Student: The target is the cyclic di-GMP phosphodiesterase response regulator RpfG, or possibly one domain of it: MKNDTPIALIITEDFSTKLFLRKHLDQKFHLIEKKTSDDAITIAETTNLDLVILDDRIKDAIDLCFNLKKRKRLFTTPIILITKSLKKSFKQKALKSGIFDFLYLPLKEDHLLSLLKKCEENKKSIKKVSSISFKLKNNPNK

The starting binder is an antibody Fv: VH: QVQLVQSGAEVKKPGASVKVSCKAFGYNINSGLVHWVRQAPGQGLEWVGWIFPFKDQTNYAQKFQGRVTMTRDTSISTAYMELSRLRSDDTAVYYCARADLEEGAFDIWGQGTMVTVSS VL: DIQMTQSPSSVSASVGDRVTIACRASESILKDLNWYQQRPGKAPQLLIYAASTLESGVPSRFSGSGSGTDFTLTINSLQPEDFATYYCQQSELLPATFGGGTKLEIK

Predicted structure:
């Protein structure tokens, strides 16, 4: 029997952000914490991630999101970007790179929980639409 | 029973645009990805991009960024690829193909649409 | 981008022969390699996915093997309908990339 605890990758150098995320996620997820783009990519190459939380204060955060989303195993994995920015041009650039949604600083538990609920609803809706069509193609007698 | 049916052949002049349609029969187009692949006469296969119709998400090959737009109309189970500012080396057969979200192989292909770009 | 190198570019063979086609990726793609058959004037058709899994309806004379960077398609006891062009394609990393193709001709 396999452990089904979902895995979250957290990418930040900010200590208070790490403590906040540990406090609110540690009971729901197995947490993997990294500080750099290179380390995050290394984890993404070998691990089936259920959530990514990315701090826009790390070097090349938008490029990291783009590179993570090129990978087949992360196609449906939500990436949440922590940011102070309310600029429309920044939000459009981030969404184009594959960001699912934003977690605005200062961090608040209510907002984090709302985003996790959005992530779960999105996962369920994708599973629902995908399971019917491909089973009929691959198993015509069933 | 499960199939992808594409719009007919197109002849275009350089600088024009073309919009190719890809209609899904026997399955819900929202359930997977629609990829677009082209093949110039006598040449191999070249990936153009994909669309995920359920989320209206797209990804384009670098070569086509700024010239290609992929859209869909889920109410009629149809995906579209529009290629603009056509040039003679865009002459090719354009295929749509289905892939599931996990395996990634192109298990159903449209019949292809010949696009000819000539002066 | 991951480059896919396919060899040979063409092969002549007789009905009943065993044919092997090689495909090499420029970096590891694990087992995320697919094989397609394309008959003249037709769309490609999926033969094998995940390196070695036969698509439904594909004859058992087709087999695939490999992982990482080196992959092989084998056709045992070649039949007249097998004369076509064969493509490998990786699905590990965008952009999806294809090998250059192998044209299989009747001798």
């Amino acid at each position: 029997m396999k452990n089904d605890t979902p895995i979250a990758l957290i990418i930040t150098e900010d200590f208070s952000t790490k403590l906040f995320l540990r406090k609110h996620l540690d009971q729901k997820f197995h947490l993997i914490e990294k500080k750099t783009s290179d380390d995050a990519i290394t984890i993404a190459e070998t691990t089936n991630l259920d959530l990514v939380i990315l701090d826009d204060r790390i070097k090349d955060a938008i490029d990291l999101c783009f590179n993570l989303k090129k990978r087949k195993r992360l196609f449906t994995t939500p990436i949440i970007l922590i940011t102070k920015s309310l600029k429309k041009s920044f939000k459009q650039k981030a969404l184009k790179s594959g960001i699912f949604d934003f977690l605005y600083l200062p961090l608040k538990e209510d907002h984090l929980l709302s985003l996790l609920k959005k992530c779960e609803e999105n996962k369920k809706s994708i599973k629902k639409v995908s399971s019917i069509s491909f089973k009929l193609k691959n198993n015509p007698n069933k | 029973q499960v199939q992808l049916v594409q719009s007919g052949a197109e002849v275009k002049k350089p600088g024009a645009s073309v919009k190719v349609s890809c209609k899904a029969f026997g399955y819900n187009i929202n359930s997977g990805l629609v990829h677009w692949v082209r093949q110039a006469p006598g040449q191999g296969l070249e990936w153009v991009g994909w669309i995920f119709p359920f989320k209206d998400q797209t990804n384009y090959a670098q070569k086509f960024q700024g010239r290609v737009t992929m859209t869909r109309d889920t109410s009629i189970s149809t995906a579209y690829m529009e290629l603009s500012r056509l040039r003679s080396d865009d002459t090719a057969v354009y295929y749509c193909a289905r892939a599931d979200l996990e395996e990634g192989a192109f298990d159903i292909w449209g019949q292809g649409t010949m696009v000819t770009v000539s002066s | 981008d991951i480059q896919m190198t396919q060899s040979p570019s063409s092969v002549s063979a007789s009905v009943g022969d065993r044919v092997t086609i090689a495909c090499r990726a420029s970096e590891s793609i694990l087992k995320d390699l697919n094989w397609y058959q394309q008959r003249p004037g037709k769309a490609p058709q999926l033969l094998i996915y995940a390196a070695s899994t036969l698509e439904s309806g594909v004859p058992s004379r087709f087999s695939g093997s490999g992982s990482g960077t080196d992959f092989t398609l084998t056709i045992n006891s070649l039949q007249p309908e097998d004369f076509a062009t064969y493509y490998c394609q990786q699905s590990e990393l965008l952009p999806a990339t294809f090998g250059g193709g192998t044209k299989l001709e009747i001798k």

Where does it sit?

Tutor: Across the target's Lys70 to Phe75 stretch and its helix around Ile126. Binder residues carry H: or L: for heavy or light chain, numbered sequentially along each; target residues have no prefix. Every structure and binding outcome here is computed, not measured.

Student: H:Ala99 has no steady target contact. Does H:A99V make the association less stable?

Tutor: Yes, it is predicted to be far less stable, and no reliable pose emerges. Contacts don't explain this; perhaps branched valine disturbs the base of CDR-H3.

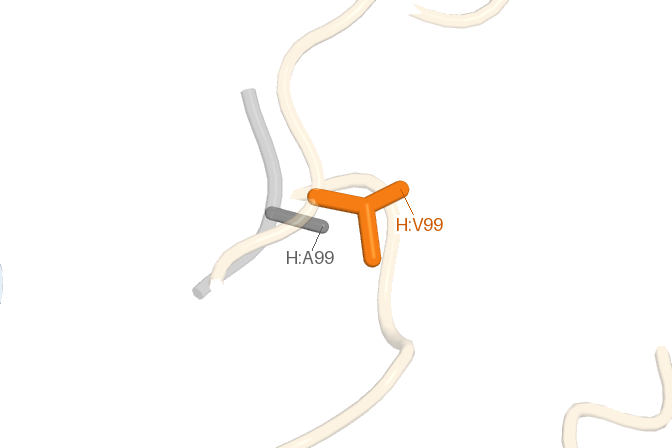
H:A99V has no target residue near enough to draw; close-ups show old side chains gray, new ones orange and target residues blue. Each close-up shows one of several predicted models, with close polar atoms joined by dashes; only those that persist from model to model count as bonds in the text.

Student: H:Trp50 and H:Phe52 rest against Phe75, and H:Asp107 grazes Lys137. If the binder carried H:W50R, H:F52E and H:D107Q, would binding strengthen?

Tutor: No, it is expected to weaken. Both charged replacements still meet Phe75, and the glutamine grazes Ser133 and Lys137, but the pose shifts, losing hydrogen bonds to Asn122 and Ser133. Phe75 may prefer aromatic neighbours.

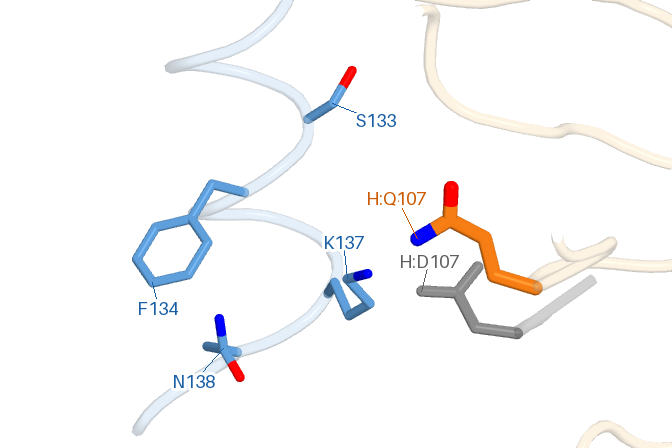
H:D107Q is shown with Ser133, Phe134, Lys137 and Asn138.

Student: H:Asp107 grazes Lys137, L:Ser91 grazes Lys72, and L:Glu92 hydrogen-bonds to Lys72, backbone to backbone. What's the outcome of H:D107Y, L:S91D and L:E92L?

Tutor: A predicted improvement, making this the incumbent, our best design so far. H:Tyr107 lies against Lys137, L:Asp91 forms a salt bridge with Lys72, and L:Leu92 keeps the backbone bond. H:Glu103 also pairs with Lys137, and L:Asp32 with Arg73. Better charge matching probably helps, though no single swap can be credited.

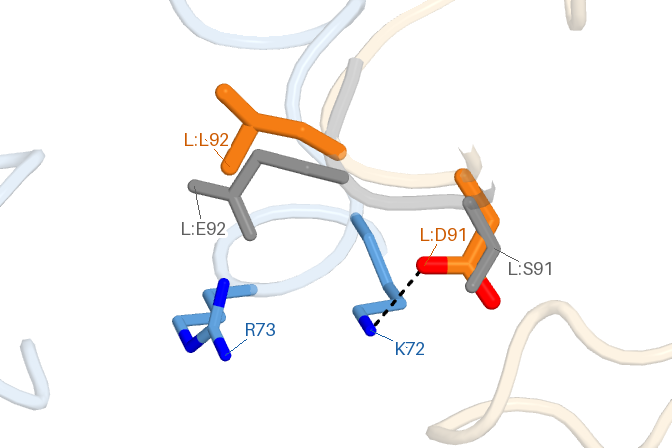
L:E92L and L:S91D appear beside Lys72 and Arg73.

Student: H:Phe54 contacts Ser125 and Val129, H:Leu101 contacts Phe75, and H:Glu102 brushes Lys72 and Thr76. Would you keep or drop a variant with H:F54E, H:L101N and H:E102D?

Tutor: Drop it; predicted binding suffers badly. The pose is too uncertain to read, but making hydrophobic contact residues polar is a plausible cause.

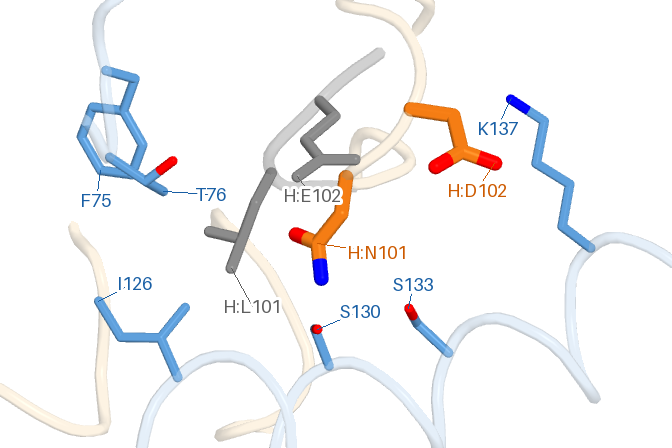
H:L101N and H:E102D are overlaid on the earlier pose, near Phe75, Thr76, Ile126 and Lys137.

Student: H:Glu103 makes a salt bridge with Lys137. Would H:E103D hurt the binder's grip?

Tutor: No, computed binding holds steady. The shorter acid still reaches Lys137, so either length seems to serve. The incumbent stays.

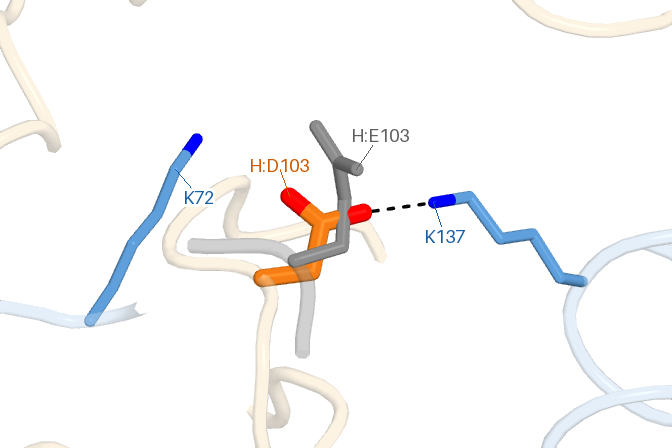
H:E103D is drawn with Lys72 and Lys137.

Student: H:Ser31 touches Ile132 and Ser133, H:Phe106 has no steady target partner, and L:Leu93 touches Lys70 and Arg71. With H:S31A, H:F106M and L:L93I, is binding tighter or looser than the incumbent's?

Tutor: Neither; it is modelled as about equal, so these swaps aren't adopted. Alanine touches Val129 and Ser133, methionine has no steady partner, and isoleucine keeps leucine's contacts. The H:Glu103 salt bridge goes while H:Arg98 gains a hydrogen bond to Ser133, possibly offsetting it.

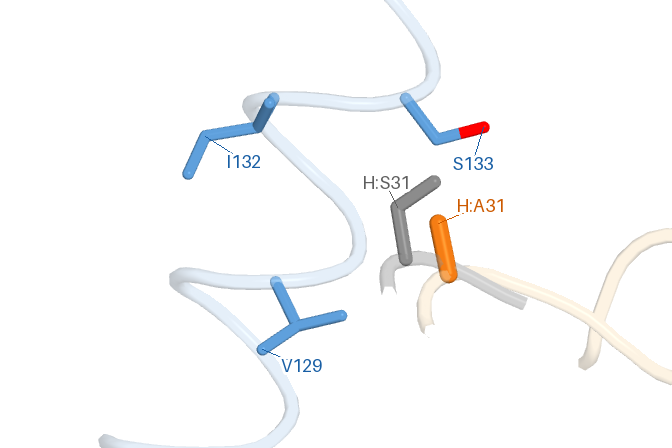
H:S31A is shown with Val129, Ile132 and Ser133.

Student: H:Ser31 touches Ile132 and Ser133, and H:Leu101 meets Phe75. Do H:S31F and H:L101F destabilize the association?

Tutor: Yes, predicted stability falls. H:Phe31 retains only Ile132, while H:Phe101 reaches Phe75 and Thr76. The rings may be too bulky, but their effects can't be separated.

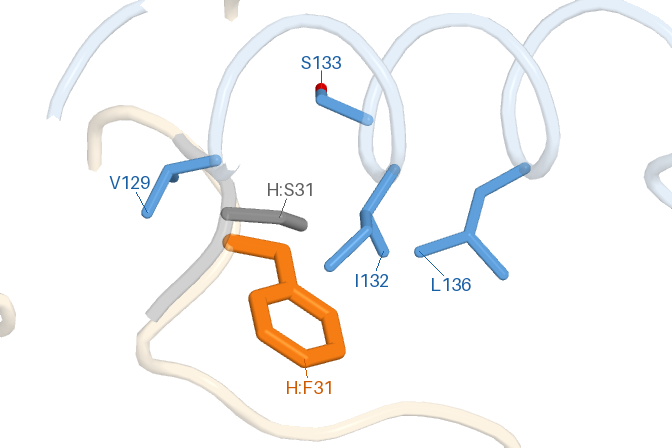
H:S31F appears with Val129, Ile132, Ser133 and Leu136.

Student: L:Glu55 has no steady target contact, and L:Leu93 leans on Lys70 and Arg71. If the binder carried L:E55F and L:L93I, would binding strengthen?

Tutor: Yes, it is predicted to, and this becomes the incumbent. L:Ile93 keeps the same partners and L:Phe55 has no steady one in this model. Elsewhere, H:Leu101 gains contact with Thr76 and H:Tyr107 with Leu136, so the benefit may be indirect.

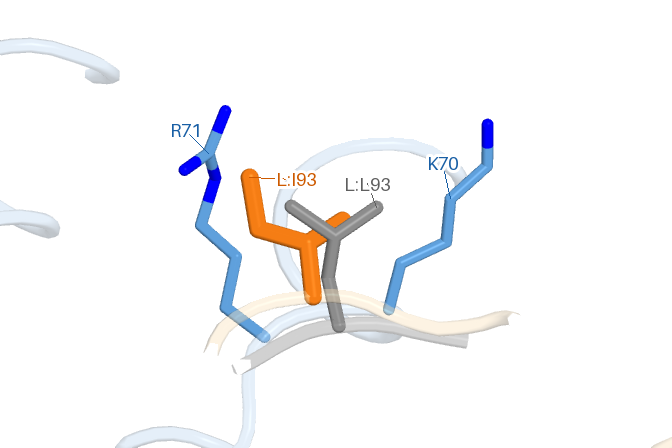
L:L93I is drawn beside Lys70 and Arg71.

Student: H:Ser31 now only skims Val129, Ser130 and Ser133. What's the binding outcome of H:S31M?

Tutor: A predicted reduction. Methionine meets Ile132 and its backbone hydrogen-bonds to Ser133, but H:Phe54 loses Ile126. Alongside the alanine and phenylalanine variants, this suggests a small residue lets the helix seat better.

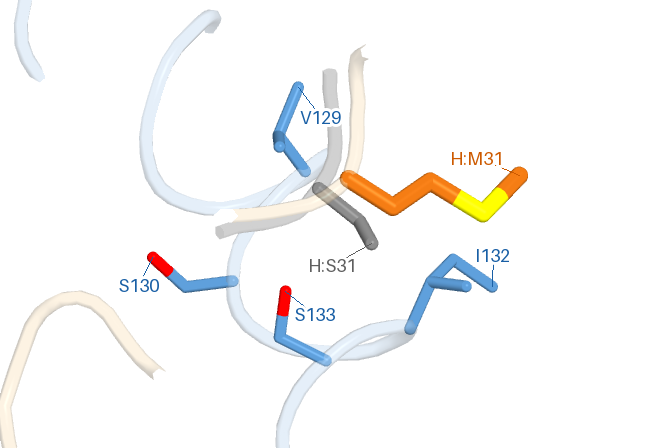
H:S31M is shown with Val129, Ser130, Ile132 and Ser133.

Student: H:Gly104 brushes Lys72, and L:Ile93 contacts Lys70 and Arg71. Keep or drop H:G104D with L:I93Y?

Tutor: Drop it; modelled binding is far weaker. The aspartate contacts Lys72 and the tyrosine hydrogen-bonds to Arg71, but loses Lys70. Lys72 also loses its packing with L:Asp91 and backbone bond with L:Leu92. Added bulk probably disrupts the fit around this loop.

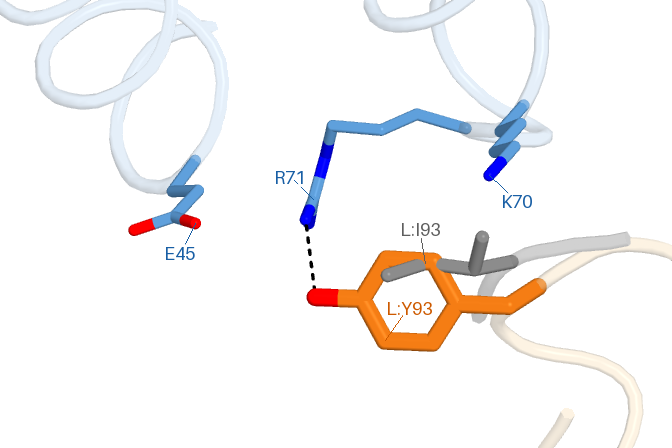
L:I93Y appears with Glu45, Lys70 and Arg71.

Student: L:Ser56 just reaches Asn139. Would L:S56Y hurt the grip?

Tutor: No, binding is expected to hold steady, and the incumbent stays. Tyrosine lies along Asn138, Asn139 and Pro140, but extra contact at this edge apparently adds little.

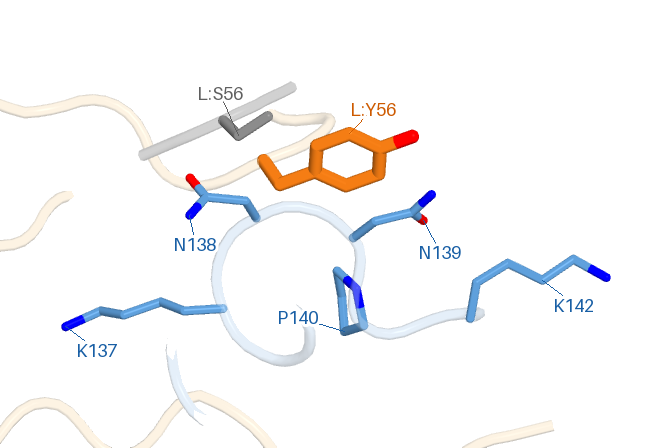
L:S56Y is drawn with Lys137, Asn138, Asn139, Pro140 and Lys142.

Student: L:Ala96 makes no lasting target contact. Does the L:A96Y variant bind more tightly or more loosely than the incumbent?

Tutor: More tightly, by prediction, and it takes over as incumbent. Tyrosine reaches Phe75, probably filling space that alanine leaves empty beside that ring.

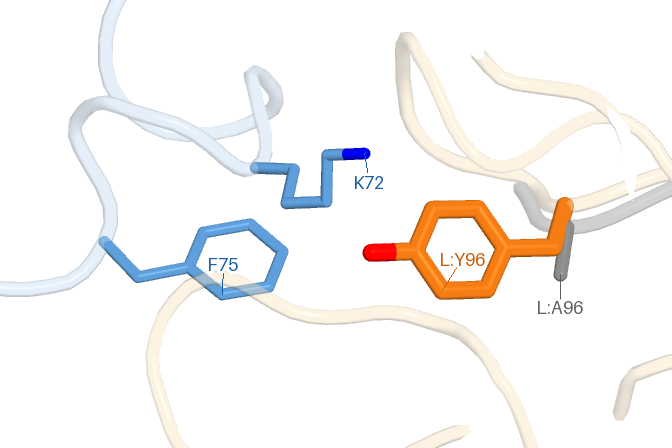
L:A96Y is shown with Lys72 and Phe75.

Student: H:Phe54 covers Ser125, Ile126 and Val129; L:Leu94 touches Lys70 and Phe75 and shares a backbone hydrogen bond with Lys70. Do H:F54R and L:L94D make the association less stable?

Tutor: Yes, far less stable in the prediction. Arginine merely grazes Asn122, while aspartate keeps Lys70 but loses Phe75. New polar contacts from H:Asp100 apparently can't replace the hydrophobic packing.

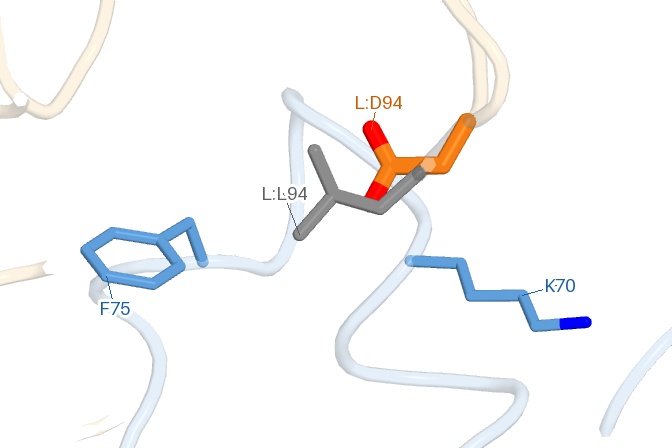
L:L94D appears beside Lys70 and Phe75.

Student: H:Trp50 rests on Phe75. If the binder carried H:W50L, would binding strengthen?

Tutor: No, computed binding weakens. Leucine makes no steady contact, H:Phe52 switches from Ile126 to Phe75, and H:Phe54 loses Ser125 and Ile126. The large ring seems to support both patches, consistent with the earlier arginine variant.

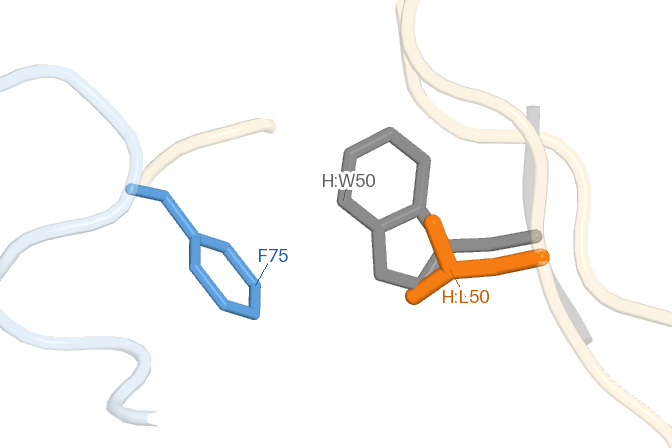
H:W50L is drawn with Phe75.

Student: H:Gly104 brushes Lys72, while L:Asp91 presses against it in a salt bridge. What's the outcome of H:G104D with L:D91G?

Tutor: A large predicted reduction. L:Gly91 scarcely reaches Lys72, H:Asp104 only grazes Phe75, and H:Glu103 loses its bridge to Lys137. The relocated acid apparently can't substitute. Both variants with H:G104D fare badly, though neither isolates it.

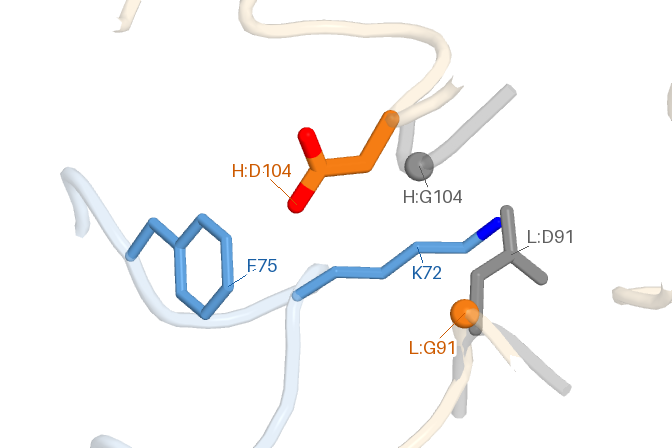
L:D91G and H:G104D are shown with Lys72 and Phe75.

Student: L:Leu30 lightly touches Glu45 and Arg73. Would you keep L:L30D or drop it?

Tutor: Drop it; predicted binding suffers. Aspartate finds no steady partner, and L:Asp32 loses its salt bridge to Arg73. Repulsion from Glu45 may contribute.

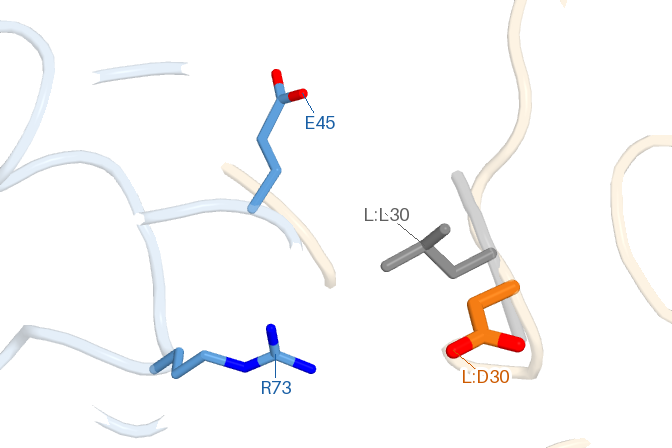
L:L30D appears with Glu45 and Arg73.

Student: Which design is best overall?

Tutor: The one carrying H:D107Y, L:E55F, L:S91D, L:E92L, L:L93I and L:A96Y, predicted to bind far better than the start, with a confidently modelled interface: VH: QVQLVQSGAEVKKPGASVKVSCKAFGYNINSGLVHWVRQAPGQGLEWVGWIFPFKDQTNYAQKFQGRVTMTRDTSISTAYMELSRLRSDDTAVYYCARADLEEGAFYIWGQGTMVTVSS VL: DIQMTQSPSSVSASVGDRVTIACRASESILKDLNWYQQRPGKAPQLLIYAASTLFSGVPSRFSGSGSGTDFTLTINSLQPEDFATYYCQQDLILPYTFGGGTKLEIK

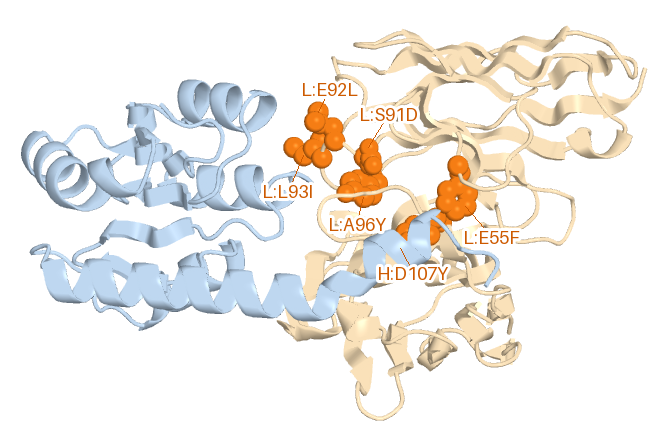
The final complex shows the target pale blue, the binder pale orange, and side chains changed from the start as orange spheres.

Student: What does this target want from a binder?

Tutor: The predictions favor aromatic and hydrophobic side chains around Phe75, from H:Leu33, H:Trp50, L:Leu94 and L:Tyr96, and against the helix near Ile126, from H:Phe52 and H:Phe54. In the final model, H:Tyr107 and L:Phe55 also lie against Lys137.

They favor precisely placed acids too: L:Asp91 at Lys72, L:Asp32 at Lys72 and Arg73, and either acid at H:103 for Lys137. L:Leu92 and L:Leu94 hold the backbone of Lys72 and Lys70, with an aliphatic residue between them.

They favor keeping H:Ser31, H:Ala99 and probably H:Gly104 small, and avoiding both polar replacements in the hydrophobic patches and an extra acid at L:30, near Glu45.